The target was the arsenite efflux transporter metallochaperone ArsD from Jeotgalibacillus.

Target sequence: MKKIQIFDPAMCCSTGVCGTSFDPDLPRVASVVSFLKQKNYPIERFNLTSEPHRFVENKTVQEALAKNPEGLPFTLVEGVIVQEGTYLSNQAFSEVTGIAADQFPSAGDAPKQKIRLSIQ

Starting nanobody (VHH), numbered sequentially along the chain: QVQLVESGGGLVQAGDSLTLSCAASGRTSSIFTLGWFRQHPGKEREFVASIYAHADDPYYADSVKGRFTISRDDVKNMVYLQMNSLKPEDTAVYYCAASRILGLYIYEEDVNYWGQGTQVTVSS

The predicted pose of the binder on its target:
Amino acid sequence: MKKIQIFDPAMCCSTGVCGTSFDPDLPRVASVVSFLKQKNYPIERFNLTSEPHRFVENKTVQEALAKNPEGLPFTLVEGVIVQEGTYLSNQAFSEVTGIAADQFPSAGDAPKQKIRLSIQ
Amino acid sequence: QVQLVESGGGLVQAGDSLTLSCAASGRTSSIFTLGWFRQHPGKEREFVASIYAHADDPYYADSVKGRFTISRDDVKNMVYLQMNSLKPEDTAVYYCAASRILGLYIYEEDVNYWGQGTQVTVSS
């Protein structure tokens, strides 16, 4: 299994709903990470606010931030950056993991109607 | 593009406390580490304290650890240095510093933006 690491920019929560702007990729990626962890897939996700030392200790991430301080998020597969500035699509997650793309949560996972009514 | 403005310096007596403030403005989104340096007369600037711009992790030079506290206020874009138990050897010009490099210790050559400095004088 190819190890996946996601390095998020500073933010108050992984879903992004607590900020002044909404990024629909954040809830989707949170769901994908949860799904992959449930399958015991090797995936980690780090936030600059909560785990700055994880960024500092990763030489690849440190060098990438030095070159482009606004380049987050980073996604690494087997220690190599494969995505900068945005998150992998569910198709890209499928290609890396070998798990069929239709098993991944997507924007379509938002319930048709009950959606935003936010049972949250 | 980033401007740093210090305030709060002055003349105090040994044993006194003093708080320095630094207001950051401009394009601060690329700044990962904020801190304070000081320059004694006739010497190079030396590191005092730092804090991550996006986390509450501070770091201190040994000479000030336990006496100085660095903090930040993200809403106001402010960085503070609370200086307690001041000694005559703390007399220096204090500079606010900002770096695009994420790391607890800031080397002087890695500082991207400096304030103009504020004088702190501690008399015996």
């Amino acid at each position: 299994m190819k190890k996946i690491q996601i390095f998020d920019p500073a933010m108050c929560c992984s879903t992004g709903v607590c900020g002044t702007s909404f990024d629909p990729d954040l809830p989707r990626v949170a769901s994908v990470v949860s799904f992959l962890k449930q399958k015991n897939y090797p995936i980690e996700r780090f936030n600059l606010t909560s785990e700055p030392h994880r960024f500092v200790e990763n030489k690849t991430v440190q060098e990438a931030l030095a070159k482009n301080p606004e380049g987050l998020p980073f996604t690494l597969v087997e220690g190599v950056i494969v995505q900068e500035g945005t998150y992998l699509s569910n198709q890209a997650f499928s290609e890396v993991t070998g798990i069929a793309a239709d098993q991944f949560p997507s924007a379509g996972d938002a319930p048709k109607q009950k959606i935003r009514l936010s049972i949250q | 593009q980033v401007q740093l403005v210090e305030s709060g310096g002055g003349l105090v007596q040994a044993g006194d406390s003093l708080t320095l403030s630094c207001a950051a403005s401009g394009r601060t989104s690329s700044i990962f580490t904020l801190g304070w340096f000081r320059q004694h007369p006739g010497k190079e600037r030396e590191f005092v304290a730092s804090i991550y711009a996006h986390a509450d992790d501070p770091y201190y030079a040994d000479s000030v650890k336990g006496r100085f506290t660095i903090s930040r206020d993200d809403v106001k874009n402010m960085v503070y240095l609370q200086m307690n138990s001041l000694k005559p050897e703390d007399t220096a010009v204090y500079y606010c510093a900002a770096s695009r490099i994420l790391g607890l210790y800031i080397y002087e050559e890695d500082v991207n933006y400096w304030g103009q400095g504020t004088q702190v004088t501690v008399s015996s």

All structures and changes in binding described here were predicted, not measured.

Round 1 tested F32K+H54R+L102I on the starting nanobody. In CDR1, F32 lay against target L48, L65 and P69. In CDR2, H54 touched target A10 and L48 and made a backbone hydrogen bond to T49. In CDR3, L102 contacted target L48, F55 and V56 and made a backbone hydrogen bond to Q62. Predicted binding with these mutations worsened, and the variant could not be placed reliably on the target. Introducing charge beside hydrophobic residues was a plausible cause, although the three effects were not separated.

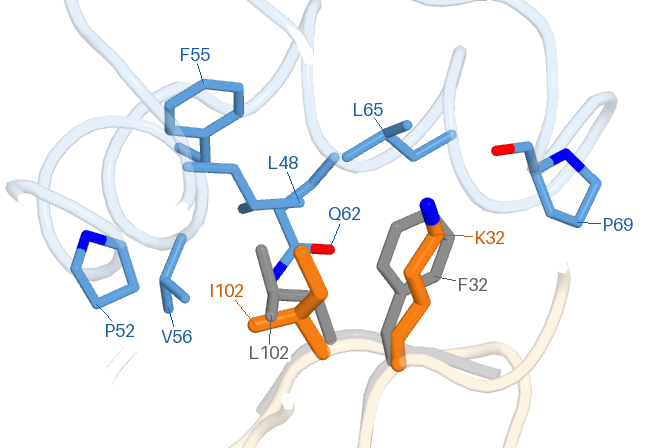
L102I and F32K overlaid on the parent pose near target L48, F55, V56, L65 and P69, with old side chains gray, new ones orange and target residues blue. Throughout, dashed lines are the polar contacts of just the one model drawn; the text counts only contacts that most of the models share.

Round 2 introduced D57E in CDR2, where the aspartate only grazed target P52. Given D57E, binding was expected to be essentially unaltered, and the parent sequence was kept. The glutamate also just brushed P52, suggesting that a longer side chain of the same charge mattered little at this edge.

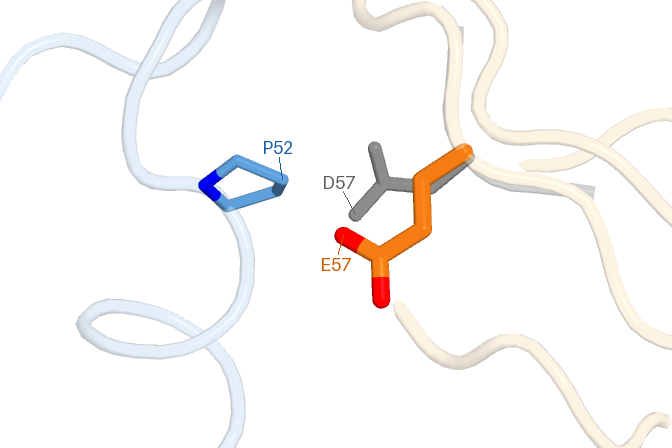
D57E beside target P52.

Round 3 made L102W, replacing the leucine that rested against target L48, F55 and V56. The variant showed a predicted loss of affinity, and no dependable bound structure emerged. The large, rigid indole probably did not fit a hydrophobic site that accommodated leucine.

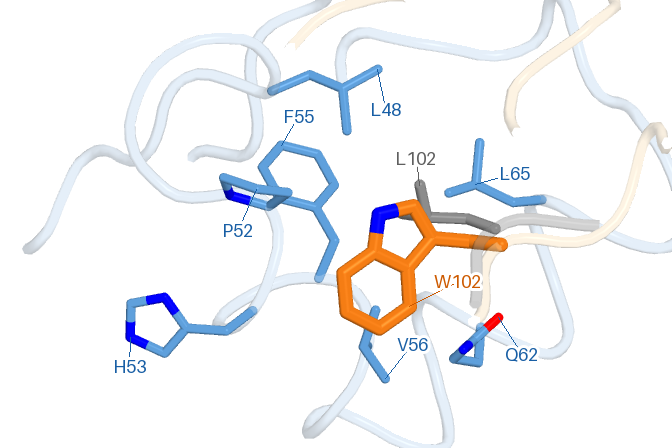
L102W superimposed on the parent pose, with target L48, F55, V56 and Q62.

Round 4 combined F32T+H54L+A55W. Binder F32 and H54 both touched target L48, while A55 in CDR2 sat against target T49 and P52. Carrying these mutations, the binder formed a weaker modelled interaction than the parent sequence did, and its position was uncertain. Threonine may have covered too little hydrophobic surface, tryptophan may have crowded the alanine site, or the histidine may have been missed.

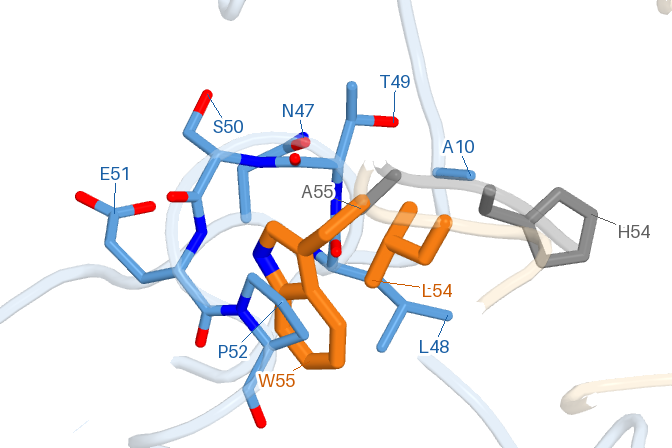
H54L and A55W overlaid on the parent pose near target A10, L48, T49 and P52.

Round 5 examined H54L alone, at the position that met target A10, L48 and T49. Computed binding with H54L worsened, leaving no trustworthy set of new contacts. Leucine was thus a poor substitute despite the nonpolar neighbors, which suggested that the flat shape or polarity of the imidazole ring suited this site.

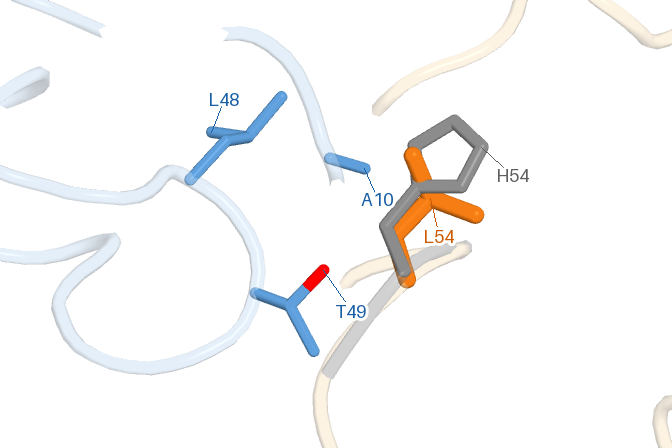
H54L with target A10, L48 and T49.

Round 6 tested Y52F, removing the hydroxyl from a CDR2 tyrosine that leaned on target P52. Given Y52F, expected binding was about the same, and the mutation was not retained. The phenylalanine contacted target P52, H53 and V56, while target H53 also gained a hydrogen bond with binder D57 and a contact with binder L104. These additions brought no clear benefit, but the ring appeared sufficient without its hydroxyl.

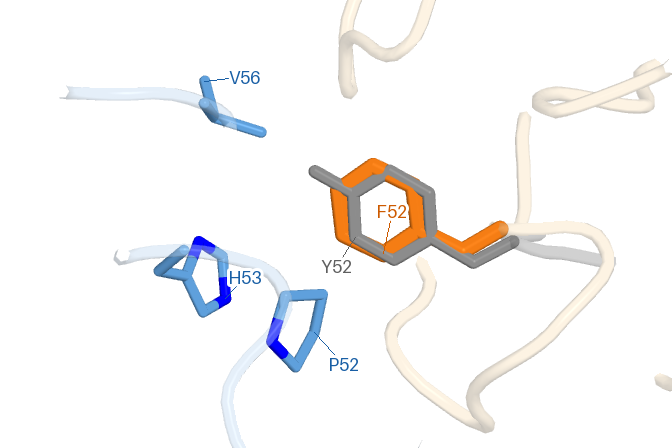
Binder Y52F with target P52, H53 and V56.

Round 7 introduced S29Q+R100Y+L102I. S29 in CDR1 hydrogen-bonded to target E70, R100 in CDR3 lay along target P69, and L102 occupied the target patch of L48, F55 and V56. This variant gave a predicted affinity loss, with no well-defined binding geometry. It shared L102I with round 1, so branching close to the backbone may have been unfavorable there, but disturbing either of the other contacts could also have been responsible.

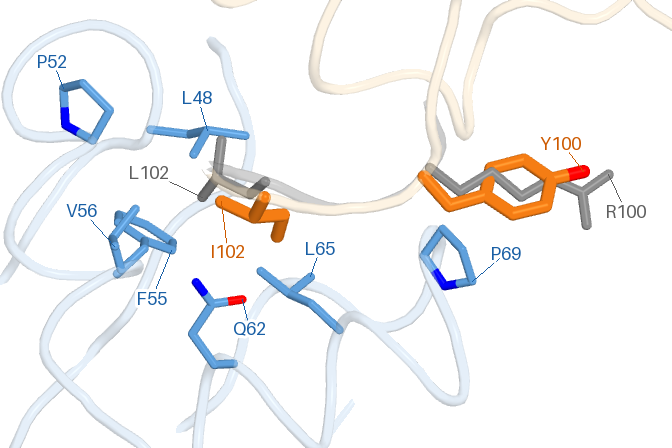
L102I and R100Y placed on the parent pose near target L48, F55, V56 and P69.

Round 8 made Y52D at the binder tyrosine adjoining target P52. With Y52D, the nanobody was predicted to engage the target more weakly than the parent sequence did. Its contacts could not be assigned reliably. Since phenylalanine had been tolerated, the likely problem was exchanging an aromatic face, a good partner for proline, for a short charged group.

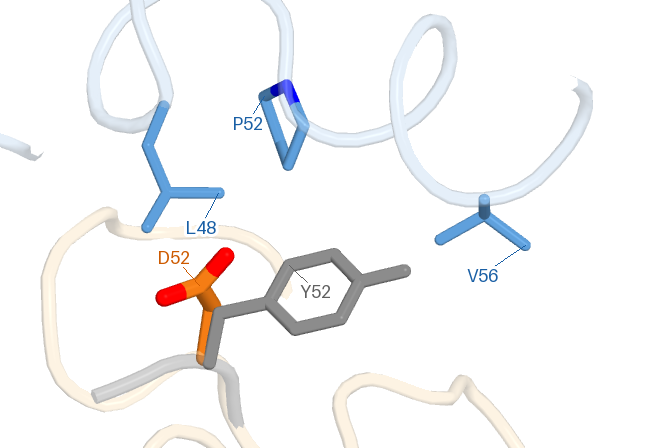
Binder Y52D overlaid on the parent pose, with target L48, P52 and V56.

Round 9 tested F32L+H54K+A55S. F32 touched target L48, L65 and P69, H54 touched target A10 and L48, and A55 touched target T49 and P52. Modelled binding with this combination worsened, and no convincing complex was obtained. Loss of the histidine was a reasonable suspect in view of round 5, although contributions from F32L and A55S could not be excluded.

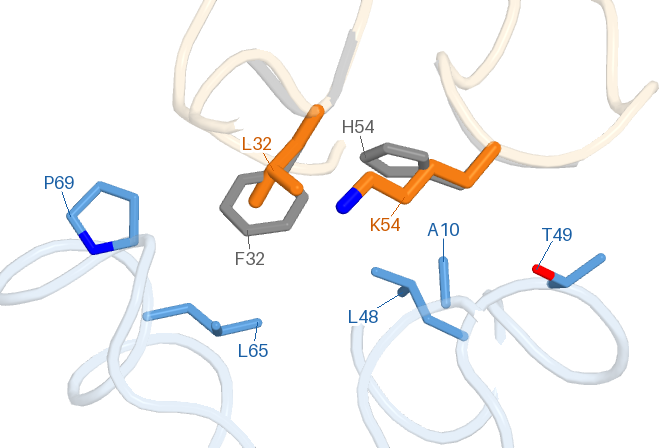
F32L and H54K superimposed on the parent pose near target A10, L48, T49, L65 and P69.

Round 10 introduced S30I in CDR1, where the serine contacted target P69. Given S30I, binding was expected to improve, and the variant became the parent sequence. The isoleucine kept the contact with P69 and also reached target E70. Its larger nonpolar side chain probably covered more of the proline ring and the aliphatic part of the glutamate.

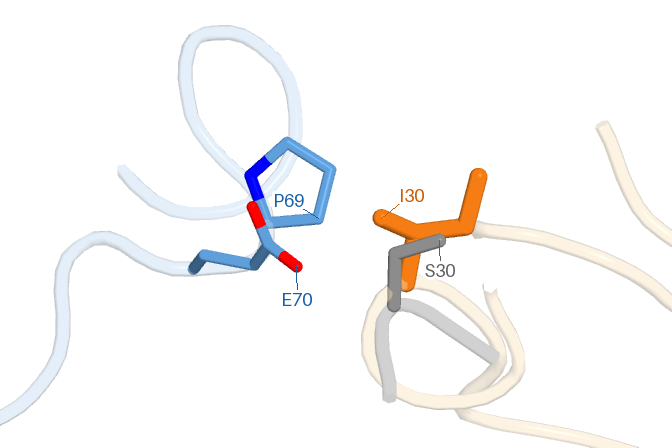
S30I with target P69 and E70.

Round 11 added A55R+D57E+L102V to this parent sequence. A55 abutted target T49 and P52, D57 made marginal contact with that proline, and L102 met target L48, F55 and V56. The variant showed a large predicted loss of affinity and had no reliable placement. D57E had been neutral earlier, so suspicion fell on arginine crowding the alanine site, valine falling short of the hydrophobic patch, or both.

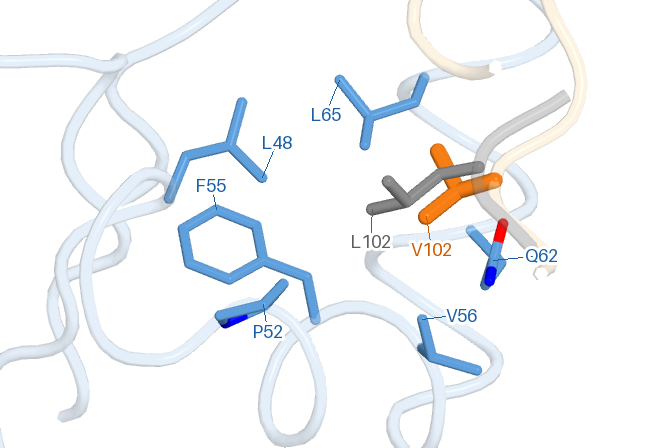
L102V overlaid on the parent pose near target L48, F55, V56 and Q62.

Round 12 combined I30G+D57Q+L102E. I30 covered target P69 and E70, D57 lay at the fringe of target P52, and L102 faced the hydrophobic patch around target F55. Carrying these mutations, the binder formed a far weaker computed interaction than the parent sequence did, and its orientation was unresolved. Glycine removed the side chain that had helped in round 10, and glutamate would be costly to bury among nonpolar residues. Either could have contributed.

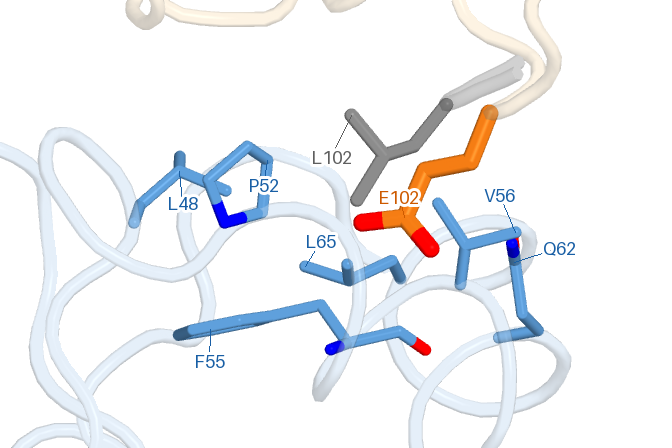
L102E placed on the parent pose, with target L48, F55, V56 and L65.

Round 13 tested I101R at a CDR3 position with no persistent target contact. Predicted binding with I101R held, and the parent sequence was unchanged. The arginine likewise found no steady partner, which probably explained why the added charge made little difference in this background.

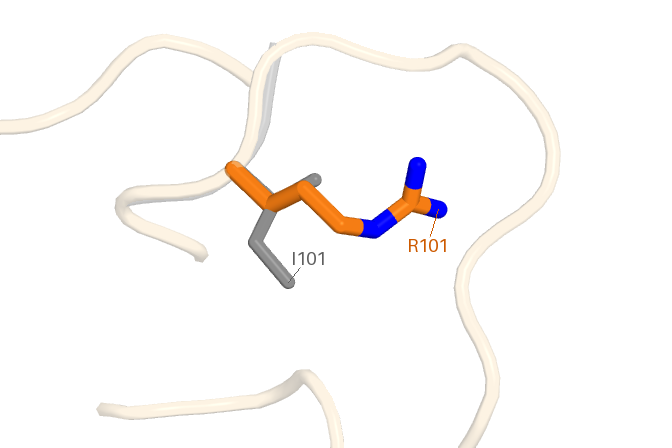
I101R, with no target residue near enough to be shown.

Round 14 made N112D in CDR3, at an asparagine that did not consistently touch the target. Given N112D, expected binding was practically unaltered, and the mutation was not carried forward. The aspartate also stayed out of the interface, where a similarly sized replacement was presumably easy to accommodate.

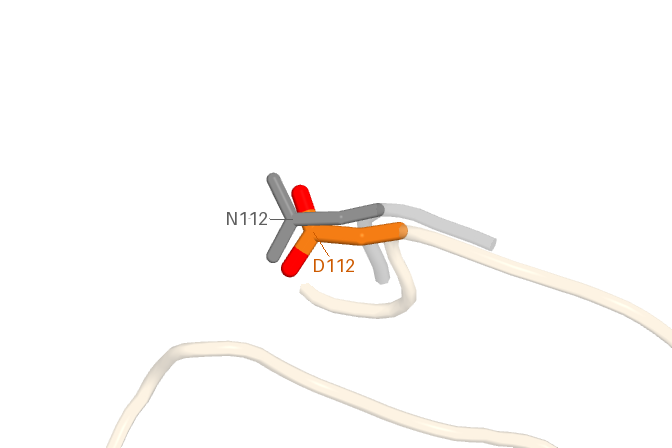
N112D, with no target residue within drawing distance.

Round 15 introduced Y52W. In the current parent sequence, this binder tyrosine contacted both target P52 and V56. The variant gave a large predicted affinity loss, and its bound arrangement was uncertain. Together with Y52F and Y52D, this suggested that the site suited a single six-membered aromatic ring, with tryptophan probably too bulky.

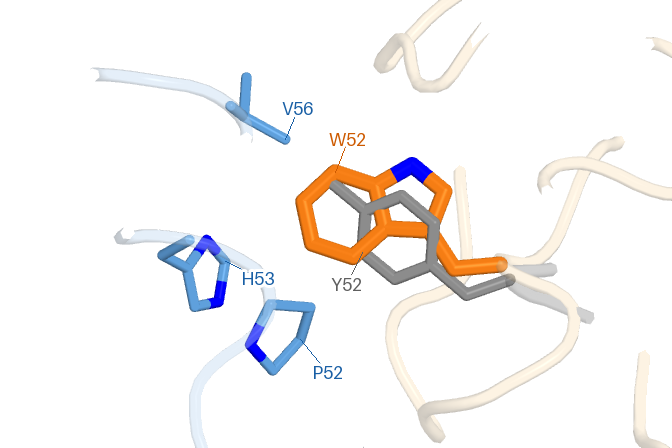
Binder Y52W with target P52, H53 and V56.

Round 16 tested R27I in CDR1, where the arginine formed a salt bridge with target E70. With R27I, the nanobody was modelled as binding far more weakly than the parent sequence. No dependable complex was available for inspection, but isoleucine cannot pair with a carboxylate, so loss of the salt bridge was the likely cause.

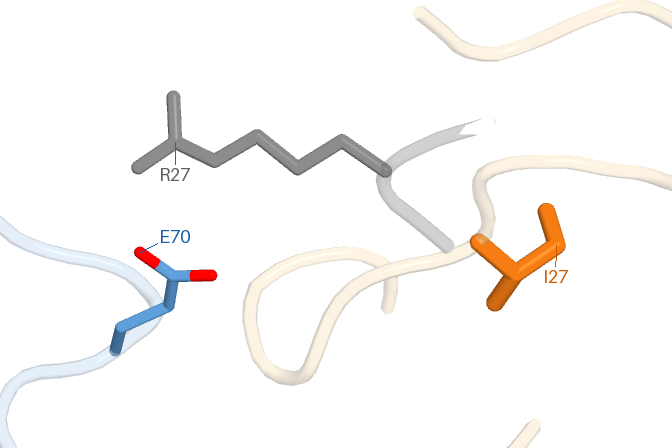
R27I superimposed on the parent pose beside target E70.

Round 17 combined F32L+T33V+I101R. F32 lay against target L48, L65 and P69, whereas T33 in CDR1 and I101 in CDR3 had no lasting target contacts. Predicted binding with these mutations improved, and all three entered the parent sequence.

L32 retained target L65 and P69 but no longer reached L48, and V33 remained out of contact. R101 now formed a salt bridge with target E63 and rested against A66, while binder R100 gained a hydrogen bond to the backbone of target K67. These polar contacts offered a plausible explanation. However, I101R alone had been neutral, so the changes at positions 32 and 33 may have helped CDR3 settle against the target helix. No single mutation could be credited.

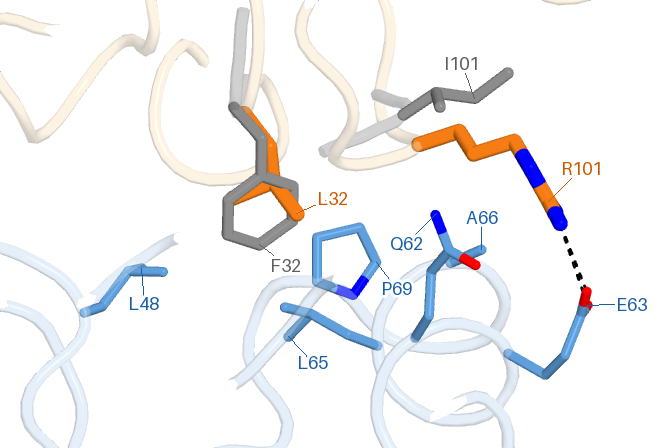
F32L and I101R with target L48, E63, L65, A66 and P69.

Round 18 introduced L104E+I106P+Y107T at three CDR3 positions, none of which steadily touched the target. Carrying these mutations, the binder formed a stronger predicted interaction than the parent sequence did, and the set was retained. The new residues made no steady target contacts either, and binder L102 lost its contact with target L48. The contacts therefore did not explain the gain. An effect on loop shape, such as stiffening by proline, was possible but untested.

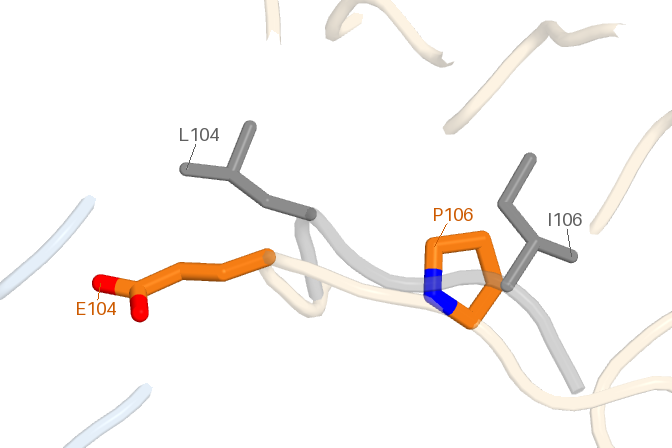
L104E and I106P, with no target residue close enough to appear.

The best design overall was the product of round 18, which carried S30I+F32L+T33V+I101R+L104E+I106P+Y107T. It was predicted to bind far better than the starting nanobody, and its interface was modelled with confidence.

Final sequence: QVQLVESGGGLVQAGDSLTLSCAASGRTSIILVLGWFRQHPGKEREFVASIYAHADDPYYADSVKGRFTISRDDVKNMVYLQMNSLKPEDTAVYYCAASRRLGEYPTEEDVNYWGQGTQVTVSS

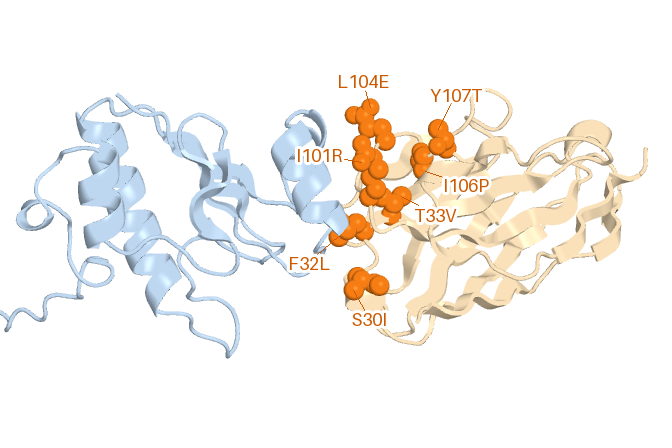
The whole final complex, with the target pale blue, the binder pale orange and side chains that differ from the start shown as orange spheres.

Overall, the predictions favored closely fitted nonpolar side chains, flanked by arginines paired with target glutamates. Around target P69 and E70, they favored R27 for a salt bridge and a hydrophobic isoleucine at position 30, with S29 supplying a hydrogen bond and L32 covering target L65 and P69. In CDR2, they favored tyrosine or phenylalanine at position 52 against target P52, and histidine at 54 against target A10, L48 and T49. The small A55 was retained beside it, though never varied alone. In CDR3, leucine remained the preferred residue at 102, against target F55 and V56, while R100 bonded to the backbone of target A66 and K67 and R101 engaged target Q62 and E63. I101R was favored only together with F32L+T33V, and L104E+I106P+Y107T was supported only as a set.

The predictions argued against isoleucine at binder position 27, aspartate or tryptophan at 52, leucine at 54 and tryptophan at 102. Every combination that replaced H54 or L102 also lowered predicted binding, making both residues worth preserving.